Changing a minibinder against an Albimonas thioesterase-like protein, one residue at a time

A tryptophan on a surface loop is the landmark of this site on a thioesterase-like superfamily protein from Albimonas. Around it lie a proline, a second tryptophan, a few other nonpolar side chains and several arginines. The binder is a three-helix miniprotein of 64 residues. Every structure and binding outcome described here is computed, not measured.

Target sequence: MYPVVRVMREMRRAGRLPALAPGETHVTRTRCWPQDLDTAWELNNGRSLTLFDMARMAVLRRCGVVELMKARGLSVAVAGSAVTYRKRVRLMDRIELHATIVGCDARFTYVDHVLYANGVPAHGLYARMALFDGSGIRPTAELFADRLEPGWRAPLPEPIAAWADSEAHRAWPPAAAAARAAA

Starting binder sequence: MKEDIEKLKQFIKKIKNPKLKKLLKAYLKFLENYDKLSPKEKEEMKKIREQVDEIVYEYEEEEE

Predicted starting complex, target first:
């Protein structure tokens, strides 16, 4: 179940906080509540992504991206992500979700995330966001042309750049789907 | 797990919000007896989880 109320409240809170630039981190504080657990009694892998979405929307707001979307009639979507689950997150653990816009390539805006459980890094997420309208994905150079903060034009951190490069090698349609269509 | 149950017990003692405290006490009772729960009781436990999800933002906003 998507935690609509938690997300809406976090978005409102983000709107009251000072603006952030790329490279600066938004922190969302929560807990691993009973509803966040899976049948193995740890934070559900999908719920972890939902919690990251809450923090990501907040950092997008604080960096002026939500205002840009409204002004230009744009939508936003996660165009891809890479998640790592390194440690279990257990019932009532204190959670900090750190979300940082770390730069762009031609088509995507990248957000780096870490979930800390009781101060210990437990889950990590790279996400690439597409801003789009009826014409398709809008080029990031166009979207952020008038932004003065240098982080909009900074090179992506090496691990995220490597991930983005690996995604460029992902065939679409996938090989299995192409093989099925040819048969 | 026994450690998770004890952690929840200690947390419940600190809760000031009466609605959240009541819900977590009910959840704790189901959690302590999970192996003995009927299908009806498991469904009731699920409903408590959903109710907690709806109100935890109040606690997190007011947390000091």
């Amino acid at each position: 179940m998507y935690p609509v109320v938690r997300v809406m409240r976090e978005m409102r809170r983000a709107g009251r906080l000072p603006a952030l630039a790329p490279g600066e981190t938004h922190v969302t504080r929560t807990r691993c509540w009973p509803q966040d657990l899976d049948t193995a009694w740890e934070l559900n892998n999908g719920r972890s992504l939902t919690l990251f979405d809450m923090a990501r929307m907040a950092v997008l707001r604080r960096c002026g991206v939500v205002e840009l979307m409204k002004a230009r009639g744009l939508s936003v979507a996660v165009a891809g992500s890479a998640v790592t689950y390194r440690k279990r997150v257990r019932l009532m653990d204190r959670i900090e979700l750190h979300a940082t816009i770390v730069g762009c390539d031609a088509r995507f805006t990248y957000v780096d995330h870490v979930l800390y459980a009781n101060g210990v890094p437990a889950h990590g997420l790279y996400a690439r966001m597409a801003l789009f309208d009826g014409s398709g994905i809008r080029p990031t150079a166009e979207l952020f042309a008038d932004r003065l903060e240098p982080g909009w034009r900074a090179p992506l951190p090496e691990p995220i750049a490597a991930w983005a490069d690996s995604e460029a090698h992902r065939a679409w349609p996938p090989a299995a789907a192409a093989a099925r269509a040819a048969a | 797990m026994k450690e998770d149950i004890e952690k929840l017990k200690q947390f419940i003692k600190k809760i000031k919000n009466p609605k959240l405290k009541k819900l977590l006490k009910a959840y704790l009772k189901f959690l302590e007896n999970y192996d003995k729960l009927s299908p009806k009781e498991k469904e009731e436990m699920k409903k408590i989880r959903e109710q907690v999800d709806e109100i935890v933002y109040e606690y997190e906003e007011e947390e000091e």

In the starting model, binder helix 1 lies against the target's R90, L91, M92 and D93. Helix 2 meets the landmark tryptophan, W33, along with P34 and W41. Helix 3 runs from the target's W41 past Q35 and W33 toward R6 and R9. Each trial makes one mutation in the incumbent, the best design so far, and is judged against it.

Trial 1 is L24->A, which shortens a helix 2 leucine that rests on the target's P34. Predicted binding is far weaker, and the mutant has no reliable placement on the target. With no contacts to inspect, the reason is uncertain, but alanine probably leaves a gap against the proline ring or between the binder's own helices.

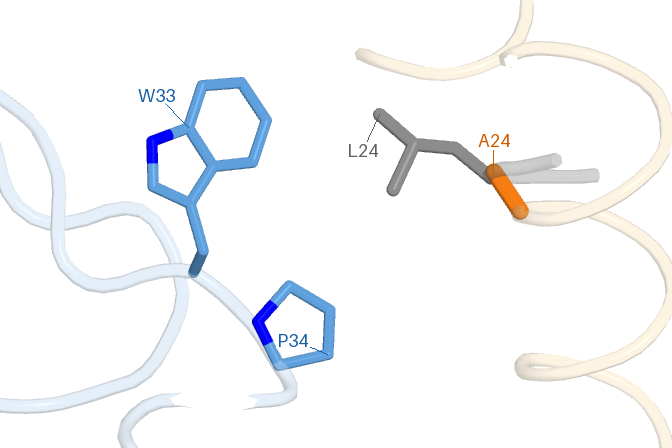
L24->A near target W33 and P34, with the old side chain in gray, the new one in orange and target residues in blue. Each close-up shows one of several predicted models, with close polar atoms joined by dashes; some don't hold up in repeat predictions, and the text doesn't count them.

Trial 2, L31->F, exchanges a helix 2 leucine that touches the target's W41 for an aromatic ring. The mutant underperforms in silico. The phenylalanine keeps W41 and also reaches target L91, while binder R49 stops packing against target P34. A broad, rigid ring may fit awkwardly here, and touching more of the target need not mean fitting it better.

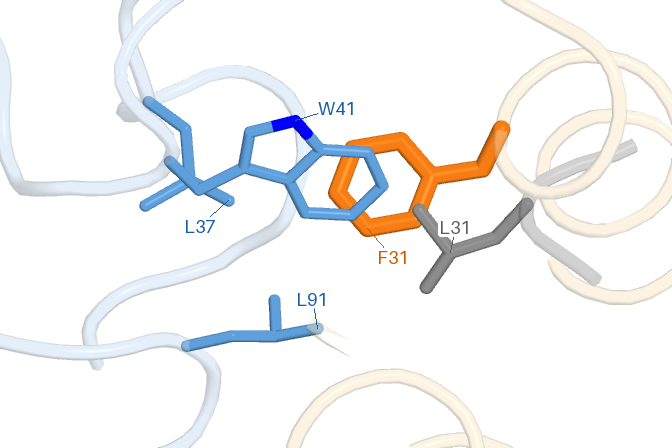
L31->F with target L37, W41 and L91.

In trial 3, F11->W enlarges a helix 1 phenylalanine nestled against the target's R31, W33 and M92. This is predicted to impair binding, and the model cannot settle on a trustworthy pose. The larger indole may not fit a space that phenylalanine already fills, though no contacts are available to confirm that.

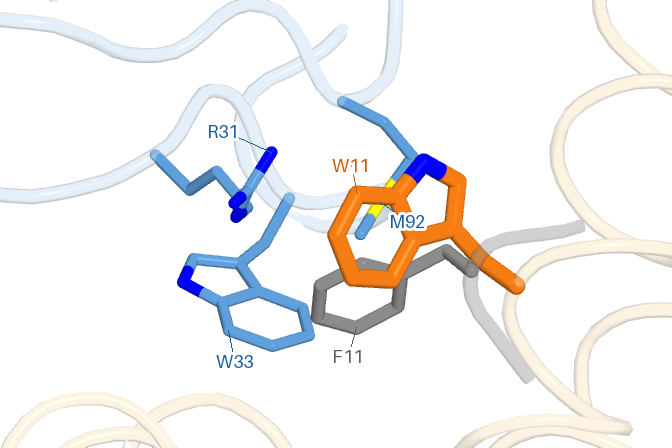
F11->W among target R31, W33 and M92.

Trial 4 tests L31->K, putting a charge on the position that leans on target W41. The modelled interaction gets weaker. The lysine still touches W41 and forms a hydrogen bond to the backbone of target D38, but the binder shifts. Its D4 and I5 now meet W41 and its L8 meets P34, while its Y34 leaves W41 and its R49 leaves P34. The new hydrogen bond apparently does not make up for disturbing a nonpolar patch.

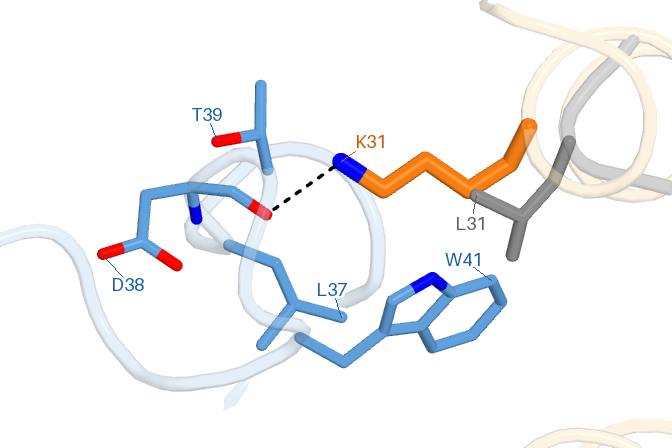
L31->K with target L37, D38, T39 and W41, with the old binder superimposed on the new pose.

Trial 5, E54->K, reverses the charge of a helix 3 residue that only grazes the target's V5. Predicted binding is essentially unchanged. The lysine is just as peripheral, which probably explains why its charge matters little, although binder R49 picks up a hydrogen bond to the backbone of target Q35. The starting design remains the incumbent.

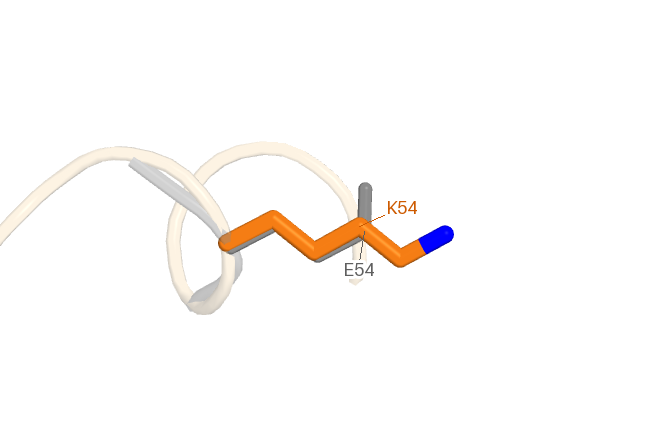
E54->K, with no target residue close enough to be drawn.

Trial 6 is R49->A. This helix 3 arginine lies against the target's P34 and Q35 and donates hydrogen bonds to the backbone of P34 and L37. Predicted binding is stronger, and the mutant becomes the incumbent. Alanine gives up the hydrogen bonds but still packs against P34 and Q35. Those bonds may have been worth less than the cost of immobilizing a long, charged side chain and stripping away its water.

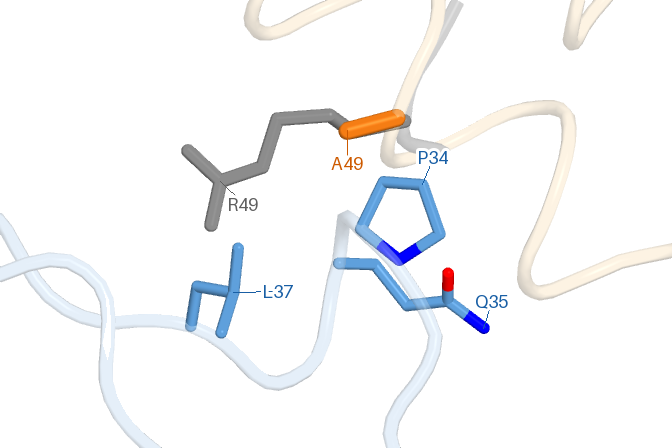
R49->A beside target P34, Q35 and L37.

One helical turn along, trial 7 makes D53->G. The aspartate forms salt bridges with the target's R6 and R47, packs and hydrogen bonds with Q35, and sits close to the similarly charged D36. The result is a predicted gain, so G53 joins A49 in the incumbent. Glycine hardly reaches Q35 and makes no salt bridges. Plausibly, repulsion from D36 and the cost of confining a charge in this crowded polar spot outweighed the attractions.

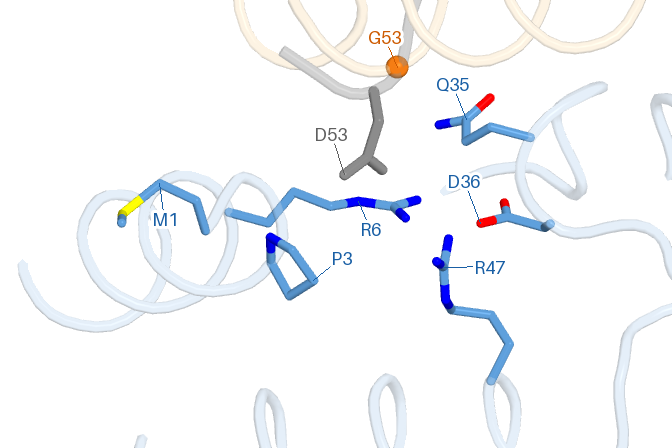
D53->G with target R6, Q35, D36 and R47 among the surrounding residues.

Trial 8, A49->I, adds nonpolar bulk to the alanine resting on target P34 and Q35. The mutant performs on a par with the incumbent in silico, and alanine stays. Isoleucine touches the same residues, suggesting that the advantage over arginine came from losing its length or charge, and that the side chain need not be tiny.

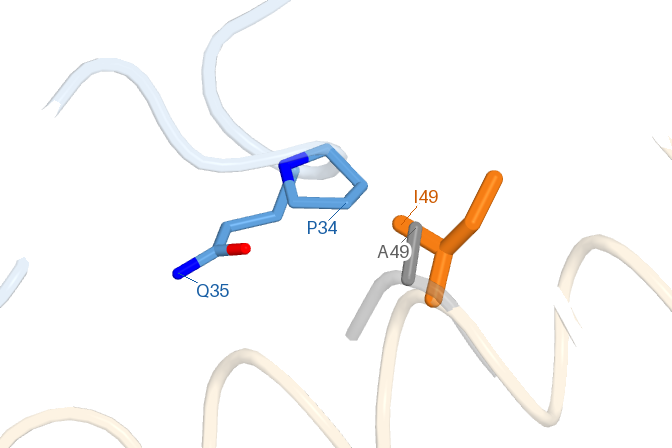
A49->I against target P34 and Q35.

In trial 9, E50->S trims a helix 3 glutamate that just brushes the target's Q35. The modelled interaction holds steady, and the mutation is not kept. Serine is equally marginal to the interface, so this position seems to contribute little.

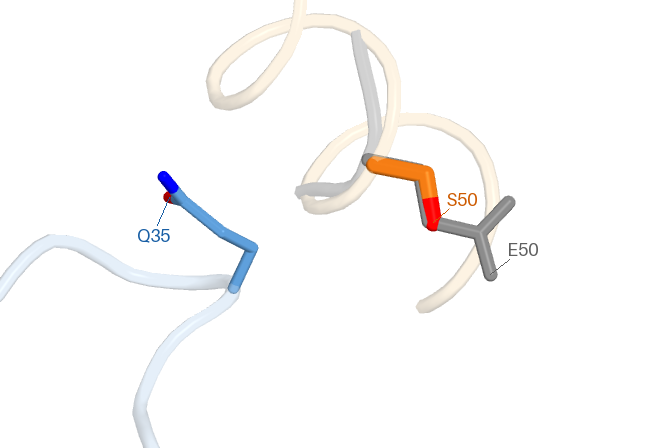
E50->S near target Q35.

Trial 10 is Y27->I, replacing a helix 2 tyrosine that lies against the target's P34. A large predicted loss follows. Isoleucine still touches P34, so the contacts alone do not explain the drop. Aromatic faces pair well with proline rings, and a shorter, branched side chain may neither reproduce that fit nor support the helical bundle as well.

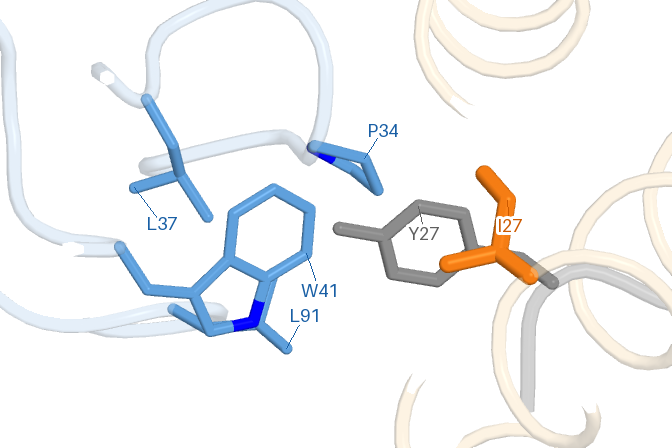
Y27->I with target P34, L37, W41 and L91.

Trial 11 repeats L31->K, now in the incumbent carrying A49 and G53, where the leucine still contacts target W41. Predicted binding is weaker. This time the lysine leaves W41 and lies against target L91. The same outcome from different contacts supports the inference that a positive charge is poorly suited to this nonpolar patch.

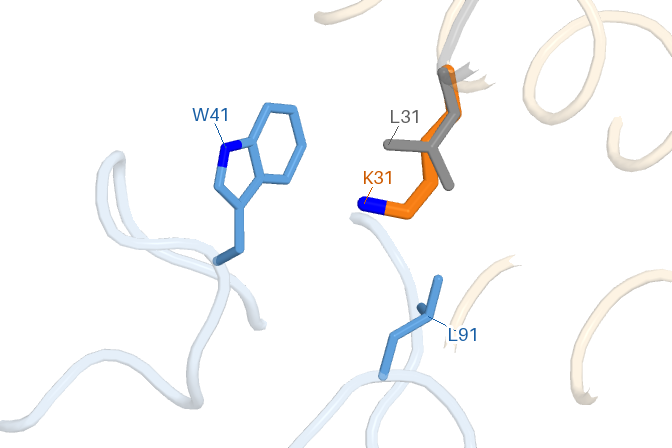
L31->K with target W41 and L91.

Trial 12, Y34->G, removes another helix 2 side chain that rests on the target's W41. It is predicted to impair binding. Glycine makes no lasting contact with the target, so the likely cost is the lost aromatic packing, perhaps compounded by a more flexible backbone.

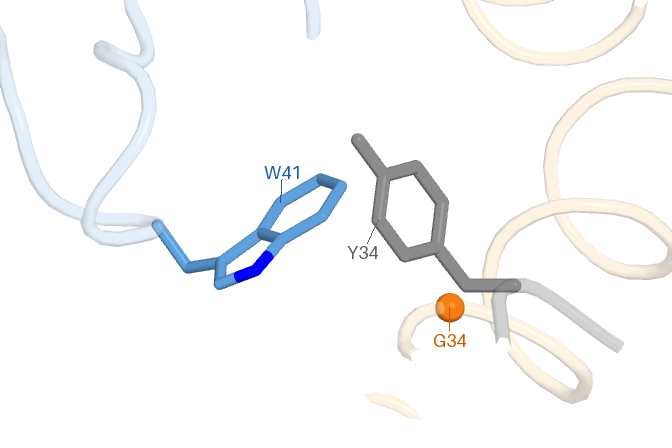
Y34->G beside target W41.

Trial 13 applies G53->K to the glycine that sits at the edge of contact with target Q35. The mutant underperforms the incumbent in silico. Lysine packs against Q35 but forms no salt bridge with target D36, and it brings a positive charge toward the target's R6 and R47. Since glycine is preferred to both aspartate and lysine, this spot may simply have little room for a charged side chain.

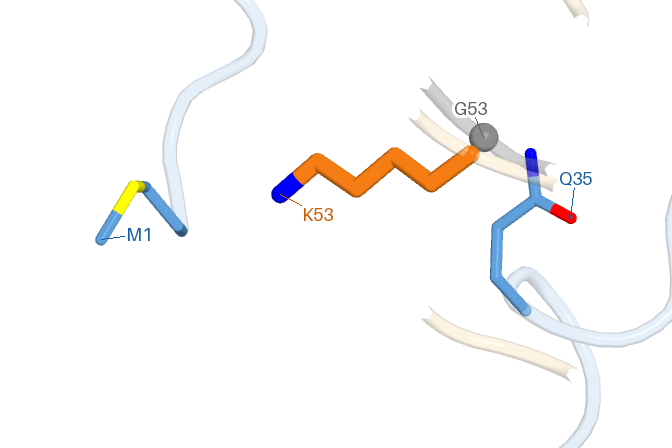
G53->K with target M1 and Q35.

In trial 14, V56->I slightly enlarges a helix 3 valine that packs against the target's W33. There is no appreciable predicted change, and valine is retained. Isoleucine keeps W33 and extends to target R6, so either branched side chain appears to cover the tryptophan adequately.

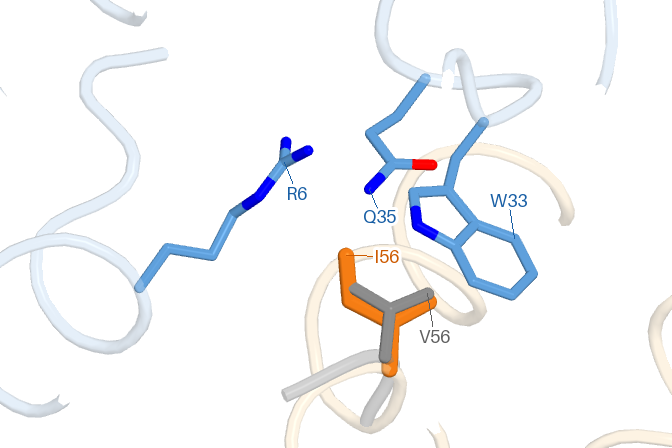
V56->I with target R6, W33 and Q35.

Trial 15 is Y57->P, at a tyrosine late in helix 3 that lies across the target's V5 and R9. The modelled interaction gets stronger, and the mutant takes over as the incumbent. Proline packs against target V5 and R6. Elsewhere, binder D4 gains packing with target R90, and binder E64 comes near the target's similarly charged E10. Proline usually disrupts helices, but this close to the chain's end a bend may be affordable and may seat the tail better. The contacts do not separate that effect from the simple removal of a bulky ring.

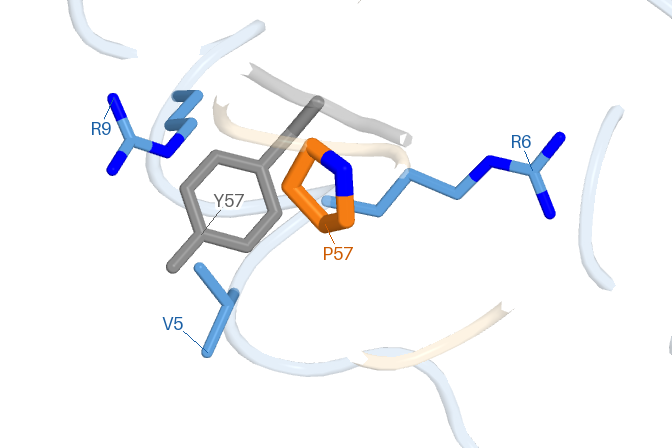
Y57->P facing target V5, R6 and R9.

Trial 16, L31->M, places a flexible, uncharged side chain where leucine meets target W41. Predicted binding stays level, and the incumbent stands. Methionine touches target W41 and L91, while binder D4 loses its packing with R90 and binder E64 moves away from E10. Phenylalanine reached the same pair, so methionine is probably tolerated because it can bend to fit while remaining nonpolar.

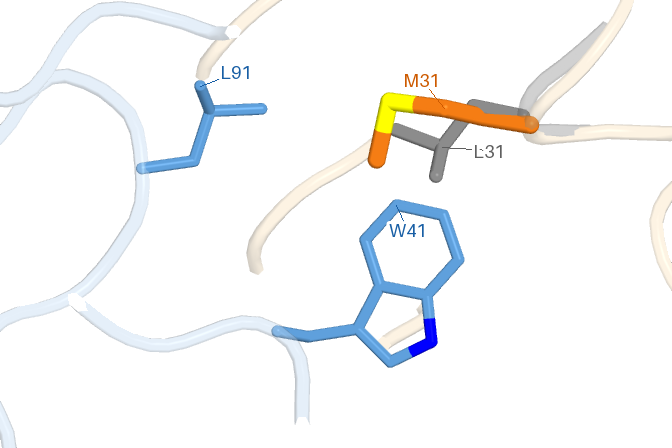
L31->M with target W41 and L91.

Trial 17 tests D4->L. This helix 1 aspartate packs against the target's R90 and L91 and forms a salt bridge with R90. The outcome is a predicted loss. Leucine touches R90 and W41 but gives up L91 and the salt bridge. At the far end of the binder, E61 stops packing against target R9 and E64 moves away from target E10. The charge pair with R90 likely offers more than the added nonpolar contact does.

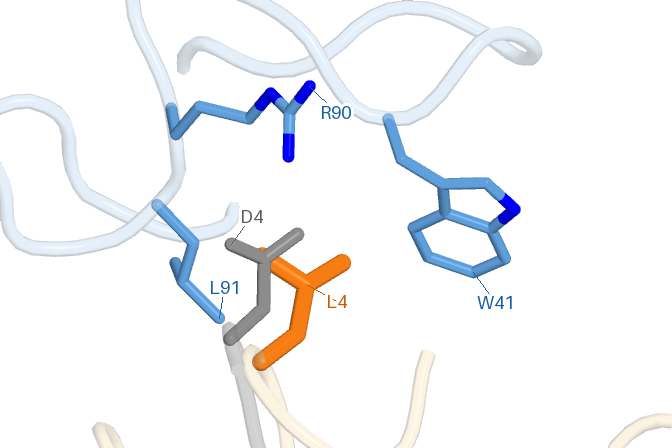
D4->L with target W41, R90 and L91.

Trial 18, E64->Q, neutralizes the side chain of the binder's terminal residue, which packs and forms a salt bridge with target R13 while lying near target E10. The two designs are comparable in silico, and glutamate stays. Glutamine forms a hydrogen bond with R13 instead, so the lost attraction and the relieved repulsion may roughly cancel.

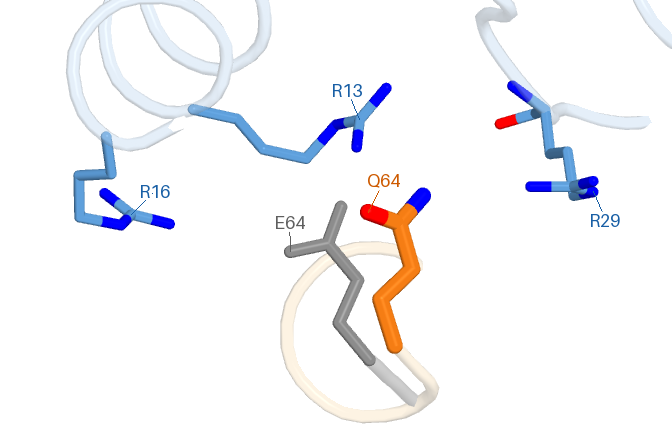
E64->Q with target R13, R16 and R29.

The best design overall carries R49->A, D53->G and Y57->P, all on helix 3. Its predicted binding is far stronger than that of the starting design, and its interface is modelled with confidence.

Final binder sequence: MKEDIEKLKQFIKKIKNPKLKKLLKAYLKFLENYDKLSPKEKEEMKKIAEQVGEIVPEYEEEEE

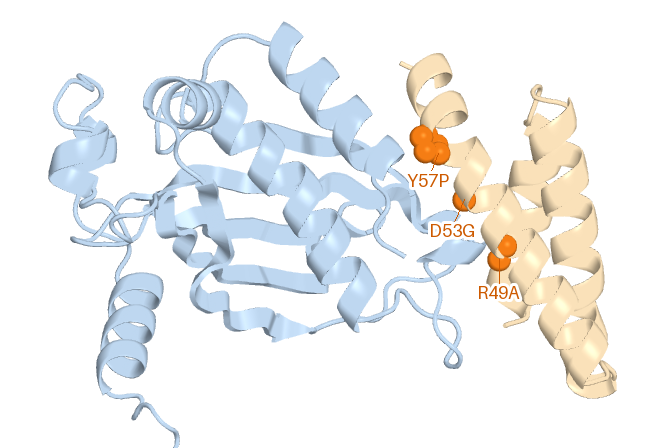
The final complex, with the target in pale blue, the binder in pale orange and the side chains that differ from the start as orange spheres.

For this target, the predictions favor a closely fitted nonpolar center. Binder L24 and Y27, both against target P34, are the most sensitive positions tested, and they favor a full-sized aliphatic side chain and an aromatic ring, respectively. Position 11 prefers phenylalanine to tryptophan beside target W33 and M92, and position 56 covers W33 with either valine or isoleucine. Target W41 is best met by tyrosine at binder position 34 and by leucine or methionine at 31, avoiding phenylalanine and lysine there.

At the rim, the predictions favor keeping binder D4 paired with target R90. Binder K7, E60 and E61 also make polar contacts, with target D93, T30 and R9 among their partners, but their importance is untested. Positions 50, 54 and 64 tolerate the substitutions tried. Where helix 3 passes target Q35 and R6, the models prefer compact, uncharged residues: alanine or isoleucine at 49, glycine at 53 and proline at 57. Charged side chains at 49 and 53 are best avoided, even when they appear to offer hydrogen bonds or salt bridges.